# Fitting a minibinder to a DeoR-type helix-turn-helix protein

How can one small protein complement a surface that mixes positive charges, exposed hydrophobic side chains and backbone groups available for hydrogen bonding? That is the problem posed by this site on an HTH deoR-type domain-containing protein from unclassified Lachnospiraceae.

Target sequence: MDTAHRRMEIISILSAKGHVTMAELAWELEVSRRTIMNDIISLSYDYPVYTKPGGGGGVFITENYKPYCNTLTQTELETLCRLYGKSGGKEKEILSRIIHKYGADKLEI

Starting minibinder, 89 residues: MTLEEMYEKYARLVIEEVREYLETGEGDILEIEEDEDDDDDVIFPTKNEGDVNIMGMYSRSENTLQFAVILFKDGRRFTNIQTINLDDQ

Co-folded model of the target and the binder:
């Protein structure tokens, strides 16, 4: 299982269970806790994942996250923004709505 | 304080706490978990308190620290990820 597929599997598991431990993810995906933490750190750019320390802790995804709601990948967002810049009239309005509806969670700070 | 200034503040905190943990085995601000492998070559500094979440990984063999600082401000989530080599700090 390559890195991209493993990271998507982590999101799938979190979406289904709400939260899991790093040890559970490591066991299910047959990798080390180090690999899991590296994945979670990288995922934190695009997904609302977070960790809590201690005995009731682990890896969580925000309660209102929905995996089928429709976030654009970085490449998709960049492509739509480029097309938006070239567009006019009704097309520009529609592209603006798509970008705002599906790309807003990829804010860069 | 700007978001960038907040990231710099927490980055210094993470670096200092990891160094203190490596020297003394203790830290006051971050909870630090060790890898359960026999060699204990990786540690996981974390914090989840108030408007801040920090999740990190430090590798003893590479002397590198990778971490995310996640700030919750005005109902929004802001993320900064850094990778540093502690030899350069």
């Amino acid at each position: 299982m390559d890195t991209a597929h493993r990271r998507m599997e982590i999101i799938s598991i979190l979406s289904a269970k709400g939260h899991v431990t790093m040890a559970e993810l490591a066991w299910e995906l047959e990798v080390s806790r180090r690999t899991i933490m590296n994945d979670i750190i990288s995922l934190s750019y695009d997904y609302p994942v977070y960790t809590k320390p201690g005995g009731g802790g682990g890896v969580f995804i925000t309660e209102n996250y929905k995996p089928y709601c429709n976030t654009l990948t970085q490449t998709e967002l960049e492509t739509l923004c480029r097309l938006y810049g070239k567009s006019g009239g009704k097309e520009k309005e529609i592209l603006s709505r798509i970008i705002h509806k599906y790309g807003a969670d990829k804010l860069e700070i | 304080m700007t978001l960038e200034e907040m990231y710099e503040k927490y980055a210094r905190l993470v670096i200092e706490e990891v160094r203190e943990y490596l020297e003394t085995g203790e830290g006051d601000i971050l909870e630090i978990e060790e890898d359960e492998d026999d060699d204990d070559d990786v540690i996981f500094p974390t914090k989840n308190e108030g408007d801040v979440n920090i999740m990190g990984m430090y590798s003893r063999s590479e002397n590198t620290l990778q971490f995310a600082v996640i700030l919750f401000k005005d109902g929004r989530r802001f993320t900064n990820i850094q990778t540093i080599n502690l030899d350069d700090q």

All structures and outcomes here are computed predictions, and none comes from an experiment. In each round, a script makes one or more swaps in the parent sequence, meaning the best binder so far. Swapped residues always belong to the binder.

## The sheet and the target's helical face

Round 1 puts tryptophan in place of Glu34, which has no stable target contact from strand 1, and methionine in place of Gly56, which grazes target Met37 and Ile41 from strand 3. The predicted effect is strongly negative. No reliable pose emerges. A side chain at position 56 may crowd the fold or interface, but the tryptophan could also be responsible.

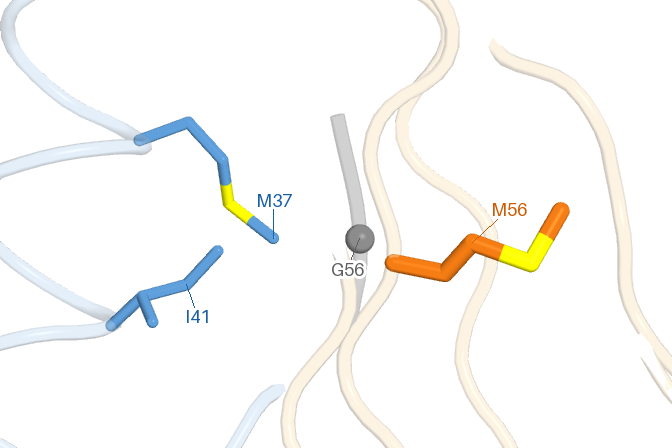
Methionine in place of Gly56 near target Met37 and Ile41, with the old residue gray, the new one orange and target residues blue. Here and below, any dashes link polar atoms that lie close in one sampled model; a bond that most other predictions lack is treated as absent in the text.

Round 2 tries methionine in place of Phe44, a strand 2 residue resting against target Met22, Arg33 and Met37. Here the predicted effect is negative. Methionine keeps only the Met37 contact, although binder Asp40 gains a salt bridge to target Arg34. A flexible chain probably covers this patch less well than a broad ring.

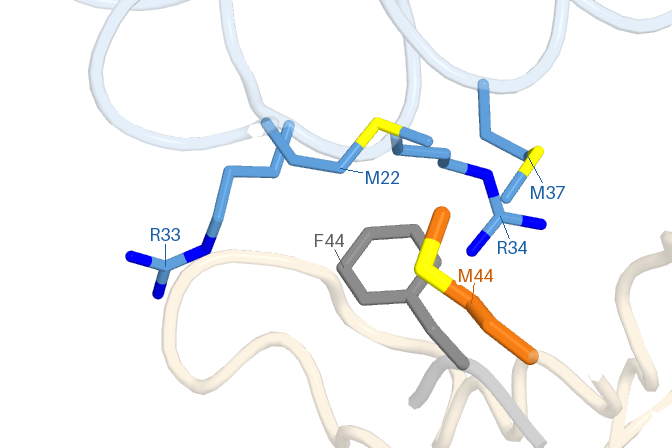
Methionine in place of Phe44, with target Met22, Arg33, Arg34 and Met37.

Round 3 combines leucine in place of Ile32, which has no lasting contact from strand 1, with valine in place of Thr79, which meets target Ser44 and Tyr45 from strand 5. The predicted effect is positive, and both swaps enter the parent sequence. The binder shifts, but neither position changes partners, so the contacts do not explain the gain.

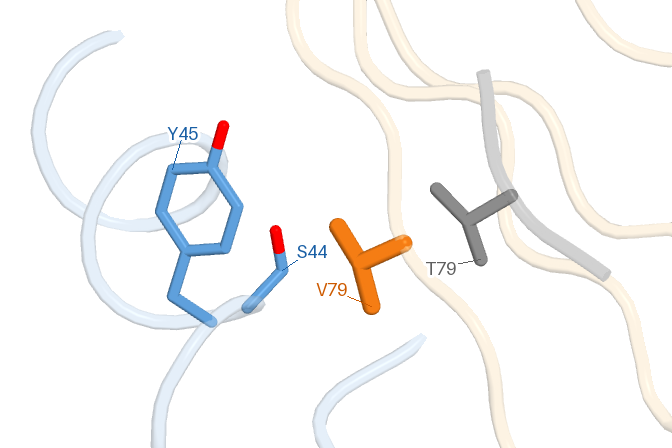
Valine in place of Thr79, with target Ser44 and Tyr45.

Round 4 puts isoleucine in place of Asn53, valine in place of Arg77 and serine in place of Ile81. On strand 3, Asn53 touches target Tyr50 and hydrogen-bonds to the backbone of target Thr51. On strand 5, Arg77 bonds to the target backbone at Ser44, Tyr47 and Val49, while Ile81 covers target Ile41 and Tyr45. The predicted effect is negative and large. The complex has no dependable pose, plausibly because hydrogen bonding and hydrophobic cover are removed together.

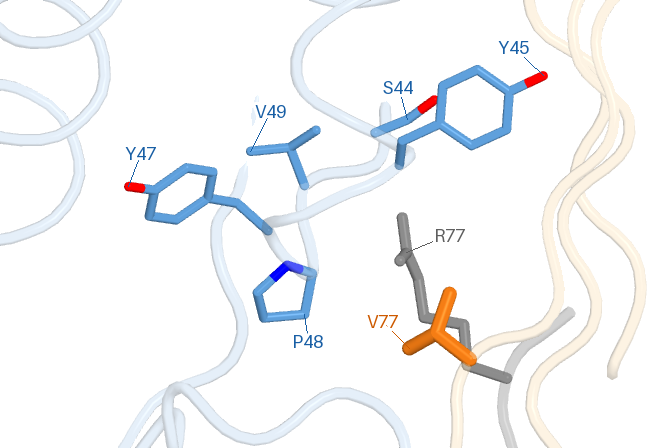
Valine in place of Arg77, laid onto the earlier pose, with target Ser44, Tyr45, Tyr47, Pro48 and Val49.

## Strands 2 and 3

Round 5 tests methionine in place of Pro45, which has no regular target partner. This swap has a positive predicted effect and is kept. Met45 finds no steady partner either, but binder Asn48 now hydrogen-bonds to the backbone of target Thr51, and binder Gln66 to target Asn38. Removing proline restores a backbone NH and may let strand 2 settle better.

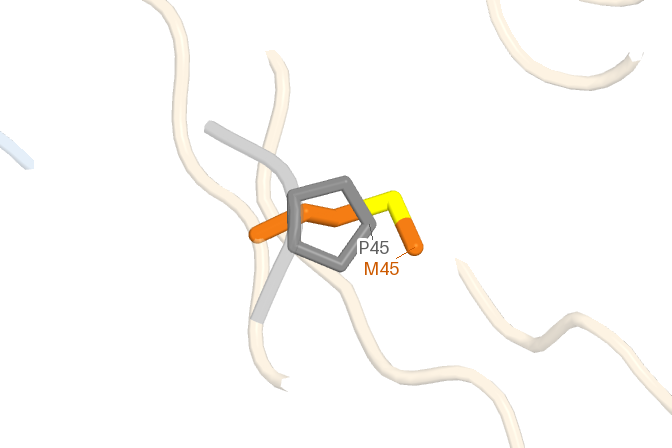
Methionine in place of Pro45, with no target residue near enough to draw.

Round 6 pairs proline in place of Glu34, still without a stable contact, with arginine in place of Phe44, which now covers target Met22, Arg33, Arg34 and Met37. A strongly negative predicted effect follows. Arg44 only brushes target Met22. A positive charge likely suits this arginine-lined patch poorly, and proline may also distort strand 1.

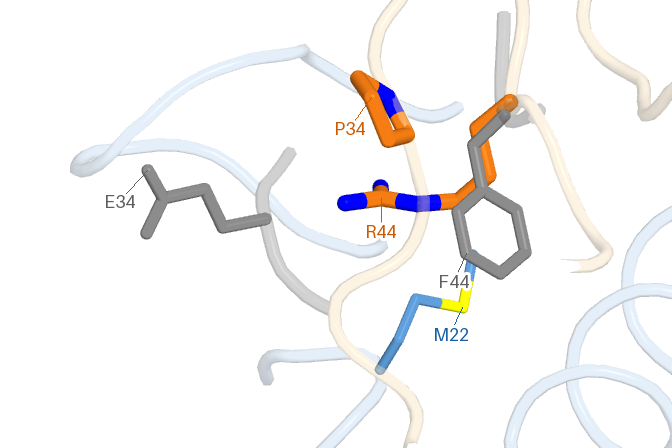
Arginine in place of Phe44 and proline in place of Glu34, with target Met22 and the old binder laid onto the new pose.

Round 7 puts phenylalanine in place of Met57, which lies on strand 3 against target Arg34, Met37 and Asn38. The predicted effect is about neutral, so the parent sequence stands. The ring also reaches target Ile41, but binder Asn48 loses its backbone bond to target Thr51, and these changes may offset each other.

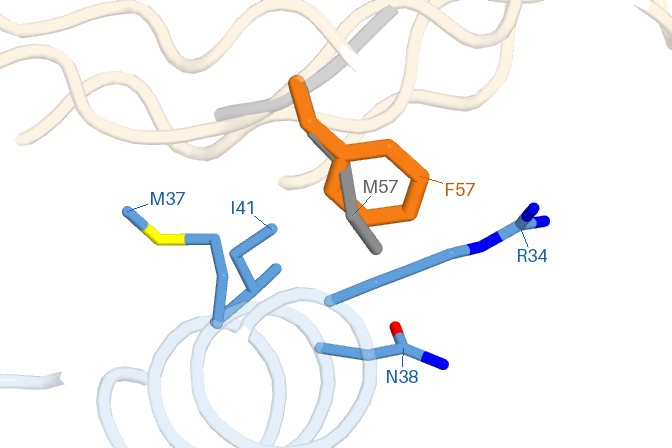
Phenylalanine in place of Met57, with target Arg34, Met37, Asn38 and Ile41 and the old binder laid onto the new pose.

Round 8 introduces phenylalanine in place of Ile43, a strand 2 residue with no persistent contact. Its predicted effect is positive, and it is carried forward. The binder repositions so that Phe43 covers target Met22, Arg33, Arg34 and Met37, while binder Phe44 leaves Met22. Binder Met45 now reaches target Thr51 and Lys52. The new ring appears to take over its neighbour's job in a better arrangement.

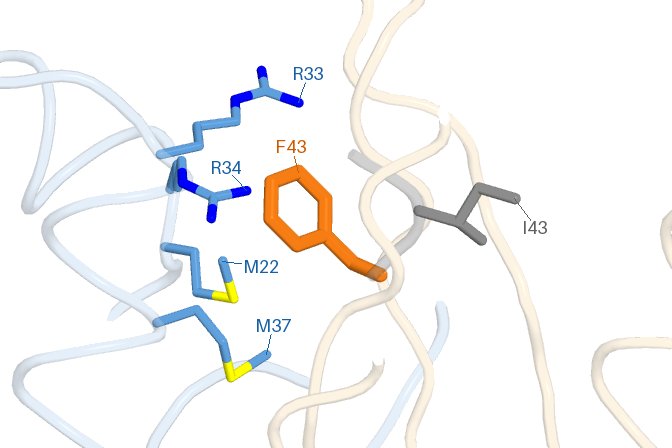
Phenylalanine in place of Ile43, with target Met22, Arg33, Arg34 and Met37.

## Across the sheet and its loops

Round 9 puts serine in place of Glu36, arginine in place of Lys47, valine in place of Ala68 and lysine in place of Arg77. Loop residues Glu36 and Lys47 skim target Arg33 and Pro53, respectively. Ala68 on strand 4 skims target Ile41 and Ser44, and Arg77 holds the target backbone.

Together, their predicted effect is strongly negative. Lys77 retains the bonds to target Ser44 and Tyr47 but loses Val49, and the pose moves, pulling binder Phe43 off target Met22 and Arg33. Lysine probably cannot reproduce arginine's spread of hydrogen-bond donors, though no swap is isolated here.

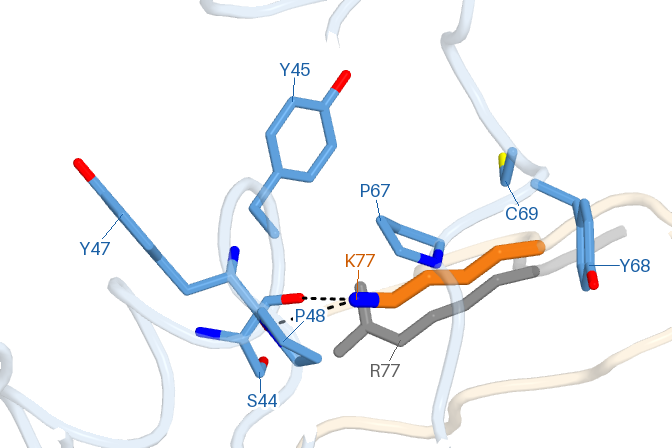
Lysine in place of Arg77, with target Ser44, Tyr47, Tyr68, Cys69 and neighbours, and the old binder laid onto the new pose.

Round 10 brings arginine in place of Glu20, tyrosine in place of Met57, tyrosine in place of Phe72 and threonine in place of Val79. Glu20 in the helix and Phe72 on strand 4 lack steady contacts. Met57 meets target Arg34, Met37 and Asn38, and Val79 meets target Ser44 and Tyr45.

The predicted effect is positive, and all four join the parent sequence. Tyr57 preserves the packing and hydrogen-bonds to target Asn38, while the restored Thr79 adds a bond to the backbone of target Ser44. Binder Asp35 and Ser59 also gain polar links to target Arg33 and Arg34, respectively. Adding hydrogen bonds to existing packing may explain the gain, but the credit belongs to the set.

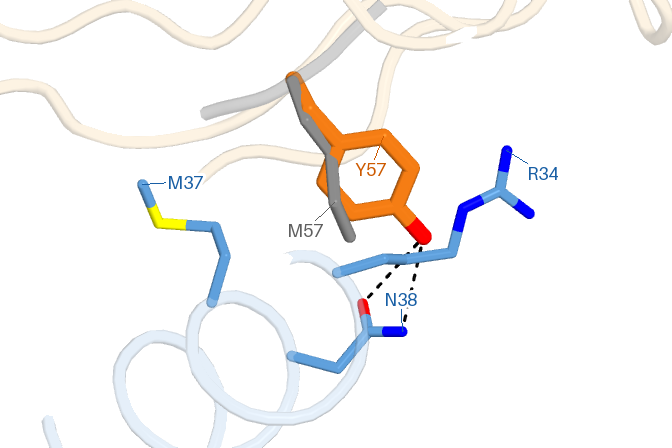
Tyrosine in place of Met57, with target Arg34, Met37 and Asn38.

Round 11 tries proline in place of Glu33, tyrosine in place of Glu49, proline in place of Gly56 and arginine in place of Phe67. The glutamates form salt bridges with target Arg33 and Lys52, respectively, while Gly56 and Phe67 both lightly touch target Ile41. The result is a large negative predicted effect. The binder cannot be placed with confidence. Lost charge pairs and prolines within strands are both plausible causes.

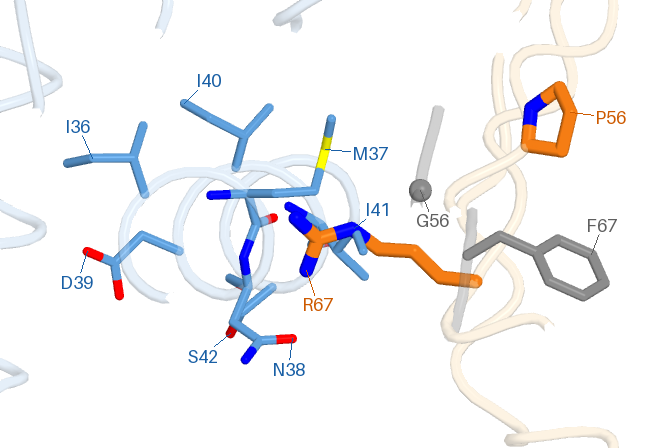
Arginine in place of Phe67 and proline in place of Gly56, laid onto the earlier pose beside target Ile36 through Ser42.

Round 12 puts phenylalanine in place of Met45, which lies along target Thr51, Lys52 and Pro53, and glutamate in place of Ser59, which hydrogen-bonds to target Arg34. For this pair, the predicted effect is negative. Glu59 forms a salt bridge with that arginine, but the binder shifts, Phe45 has no steady contact, and binder Phe43 leaves target Arg33 and Arg34. The charge pair apparently cannot repay the disturbed packing.

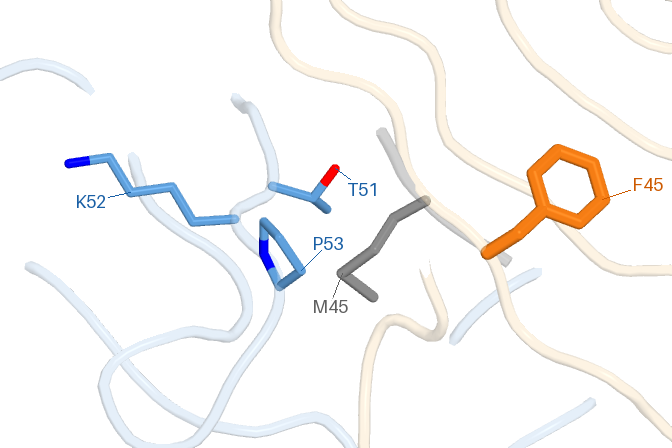
Phenylalanine in place of Met45, with target Thr51, Lys52 and Pro53.

## The hydrophobic centre and its rim

Round 13 combines proline in place of Glu36, serine in place of Thr46 and phenylalanine in place of Met55. Glu36 currently has no stable partner, Thr46 grazes target Pro53, and Met55 on strand 3 contacts target Met37 and Thr51.

The predicted effect is positive, so this becomes the parent sequence. Phe55 keeps methionine's partners and adds target Ile40, Ile41 and Ser44. Pro36 rests against target Arg33, which trades a salt bridge with binder Glu33 for one with binder Asp37, and Ser46 still grazes target Pro53. Fuller hydrophobic cover and a better-arranged loop may both contribute.

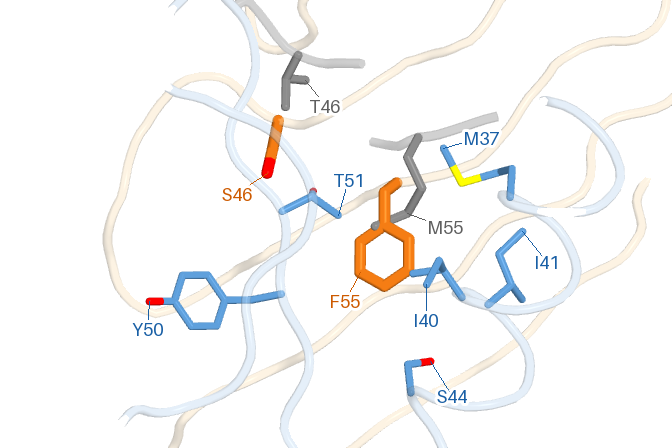
Phenylalanine in place of Met55 and serine in place of Thr46, with target Met37, Ile40, Ile41, Ser44, Tyr50 and Thr51.

Round 14 puts alanine in place of Asp35, leucine in place of Met45, aspartate in place of Ala68 and methionine in place of Arg76. Asp35 pairs with target Arg33, and Met45 touches target Met22, Thr51 and Pro53. Ala68 skims target Ile41 and Ser44, and Arg76 leans on target Asp105.

The predicted effect is sharply negative. The pose changes, Leu45 misses target Met22, and binder positions 35 and 37 lose their salt bridges to target Arg33. Asp68 hydrogen-bonds to target Ser44 but sets a charge against target Ile41. Any of these changes could carry a cost.

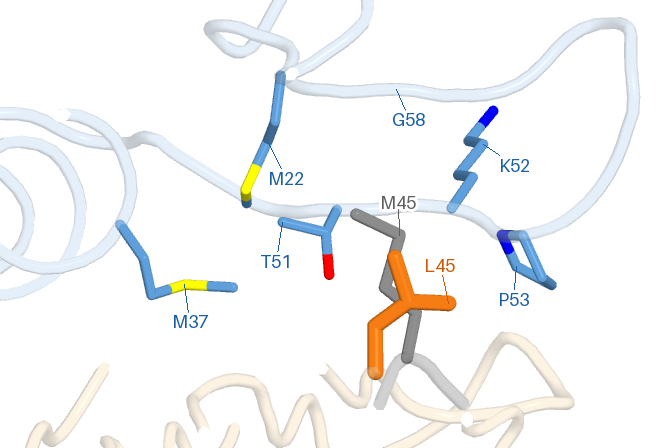
Leucine in place of Met45, with target Met22, Met37, Thr51, Lys52, Pro53 and Gly58.

Round 15 tests valine in place of Arg77 alone. The arginine touches target Pro48 and bonds to the target backbone at Ser44, Tyr47 and Val49. Its replacement has a negative predicted effect. Val77 touches only target Tyr68, and binder Phe55 slips off target Met37 and Ser44. Valine's side chain cannot donate hydrogen bonds, which likely loosens this edge of the interface.

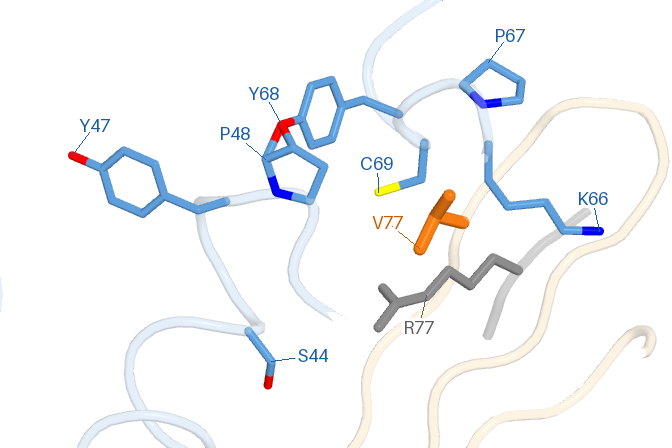
Valine in place of Arg77, with target Ser44, Tyr47, Pro48 and Lys66 through Cys69.

Round 16 puts tyrosine in place of Ser46, which just reaches target Pro53 from strand 2. The predicted effect is negative. Tyr46 lies against target Met37, Thr51 and Pro53, while binder Glu49 loses its packing against target Lys52. The contacts do not clearly explain the decline, though the ring may crowd its neighbours.

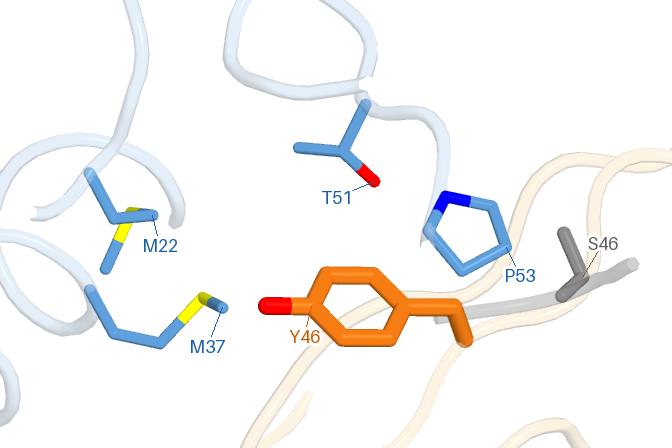
Tyrosine in place of Ser46, with target Met22, Met37, Thr51 and Pro53.

## The whole interface

The best design is the parent sequence from round 13, built through rounds 3, 5, 8 and 10. It is predicted to be far better than the start, with a confidently modelled interface.

Its sequence: MTLEEMYEKYARLVIEEVRRYLETGEGDILELEEDPDDDDDVFFMSKNEGDVNIFGYYSRSENTLQFAVILYKDGRRFTNIQTINLDDQ

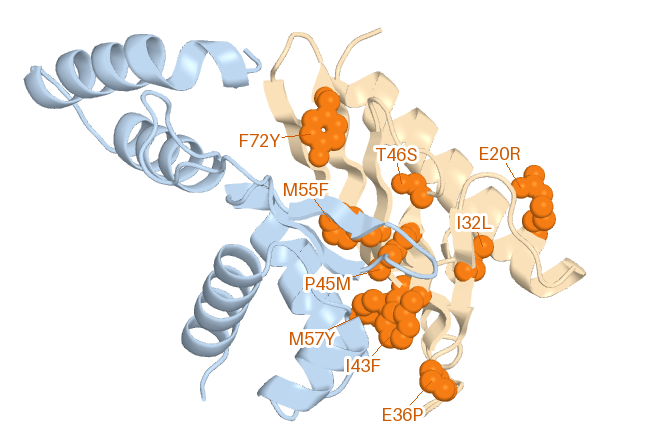
The whole final complex, with the target pale blue, the binder pale orange and side chains that differ from the start as orange spheres.

The predictions favor a sheet that lays aromatic side chains on the target's helical face. Binder Phe43 covers the patch around target Met22 and Met37, binder Phe55 covers target Ile40 and Ile41, and binder Tyr57 both packs and bonds to target Asn38. Binder Met45 and Ile81 extend this hydrophobic surface. Of the three rings, only Phe43 earns its place through a single swap.

Around that centre, the predictions favor hydrogen bonds to the target backbone from binder Arg77, Asn53 and Thr79, with the clearest evidence for arginine. Acidic binder residues meet the positive rim: Asp35 and Asp37 pair with target Arg33, Asp40 and Asp41 with target Arg34, and Glu49 with target Lys52.

In the binder, the predictions argue against removing Arg77, giving up the ring over the target's Met22 patch, or placing tyrosine at position 46. Less certainly, because those swaps come in groups, they also disfavor prolines within strands, replacing Gly56 and stripping acidic residues from the rim.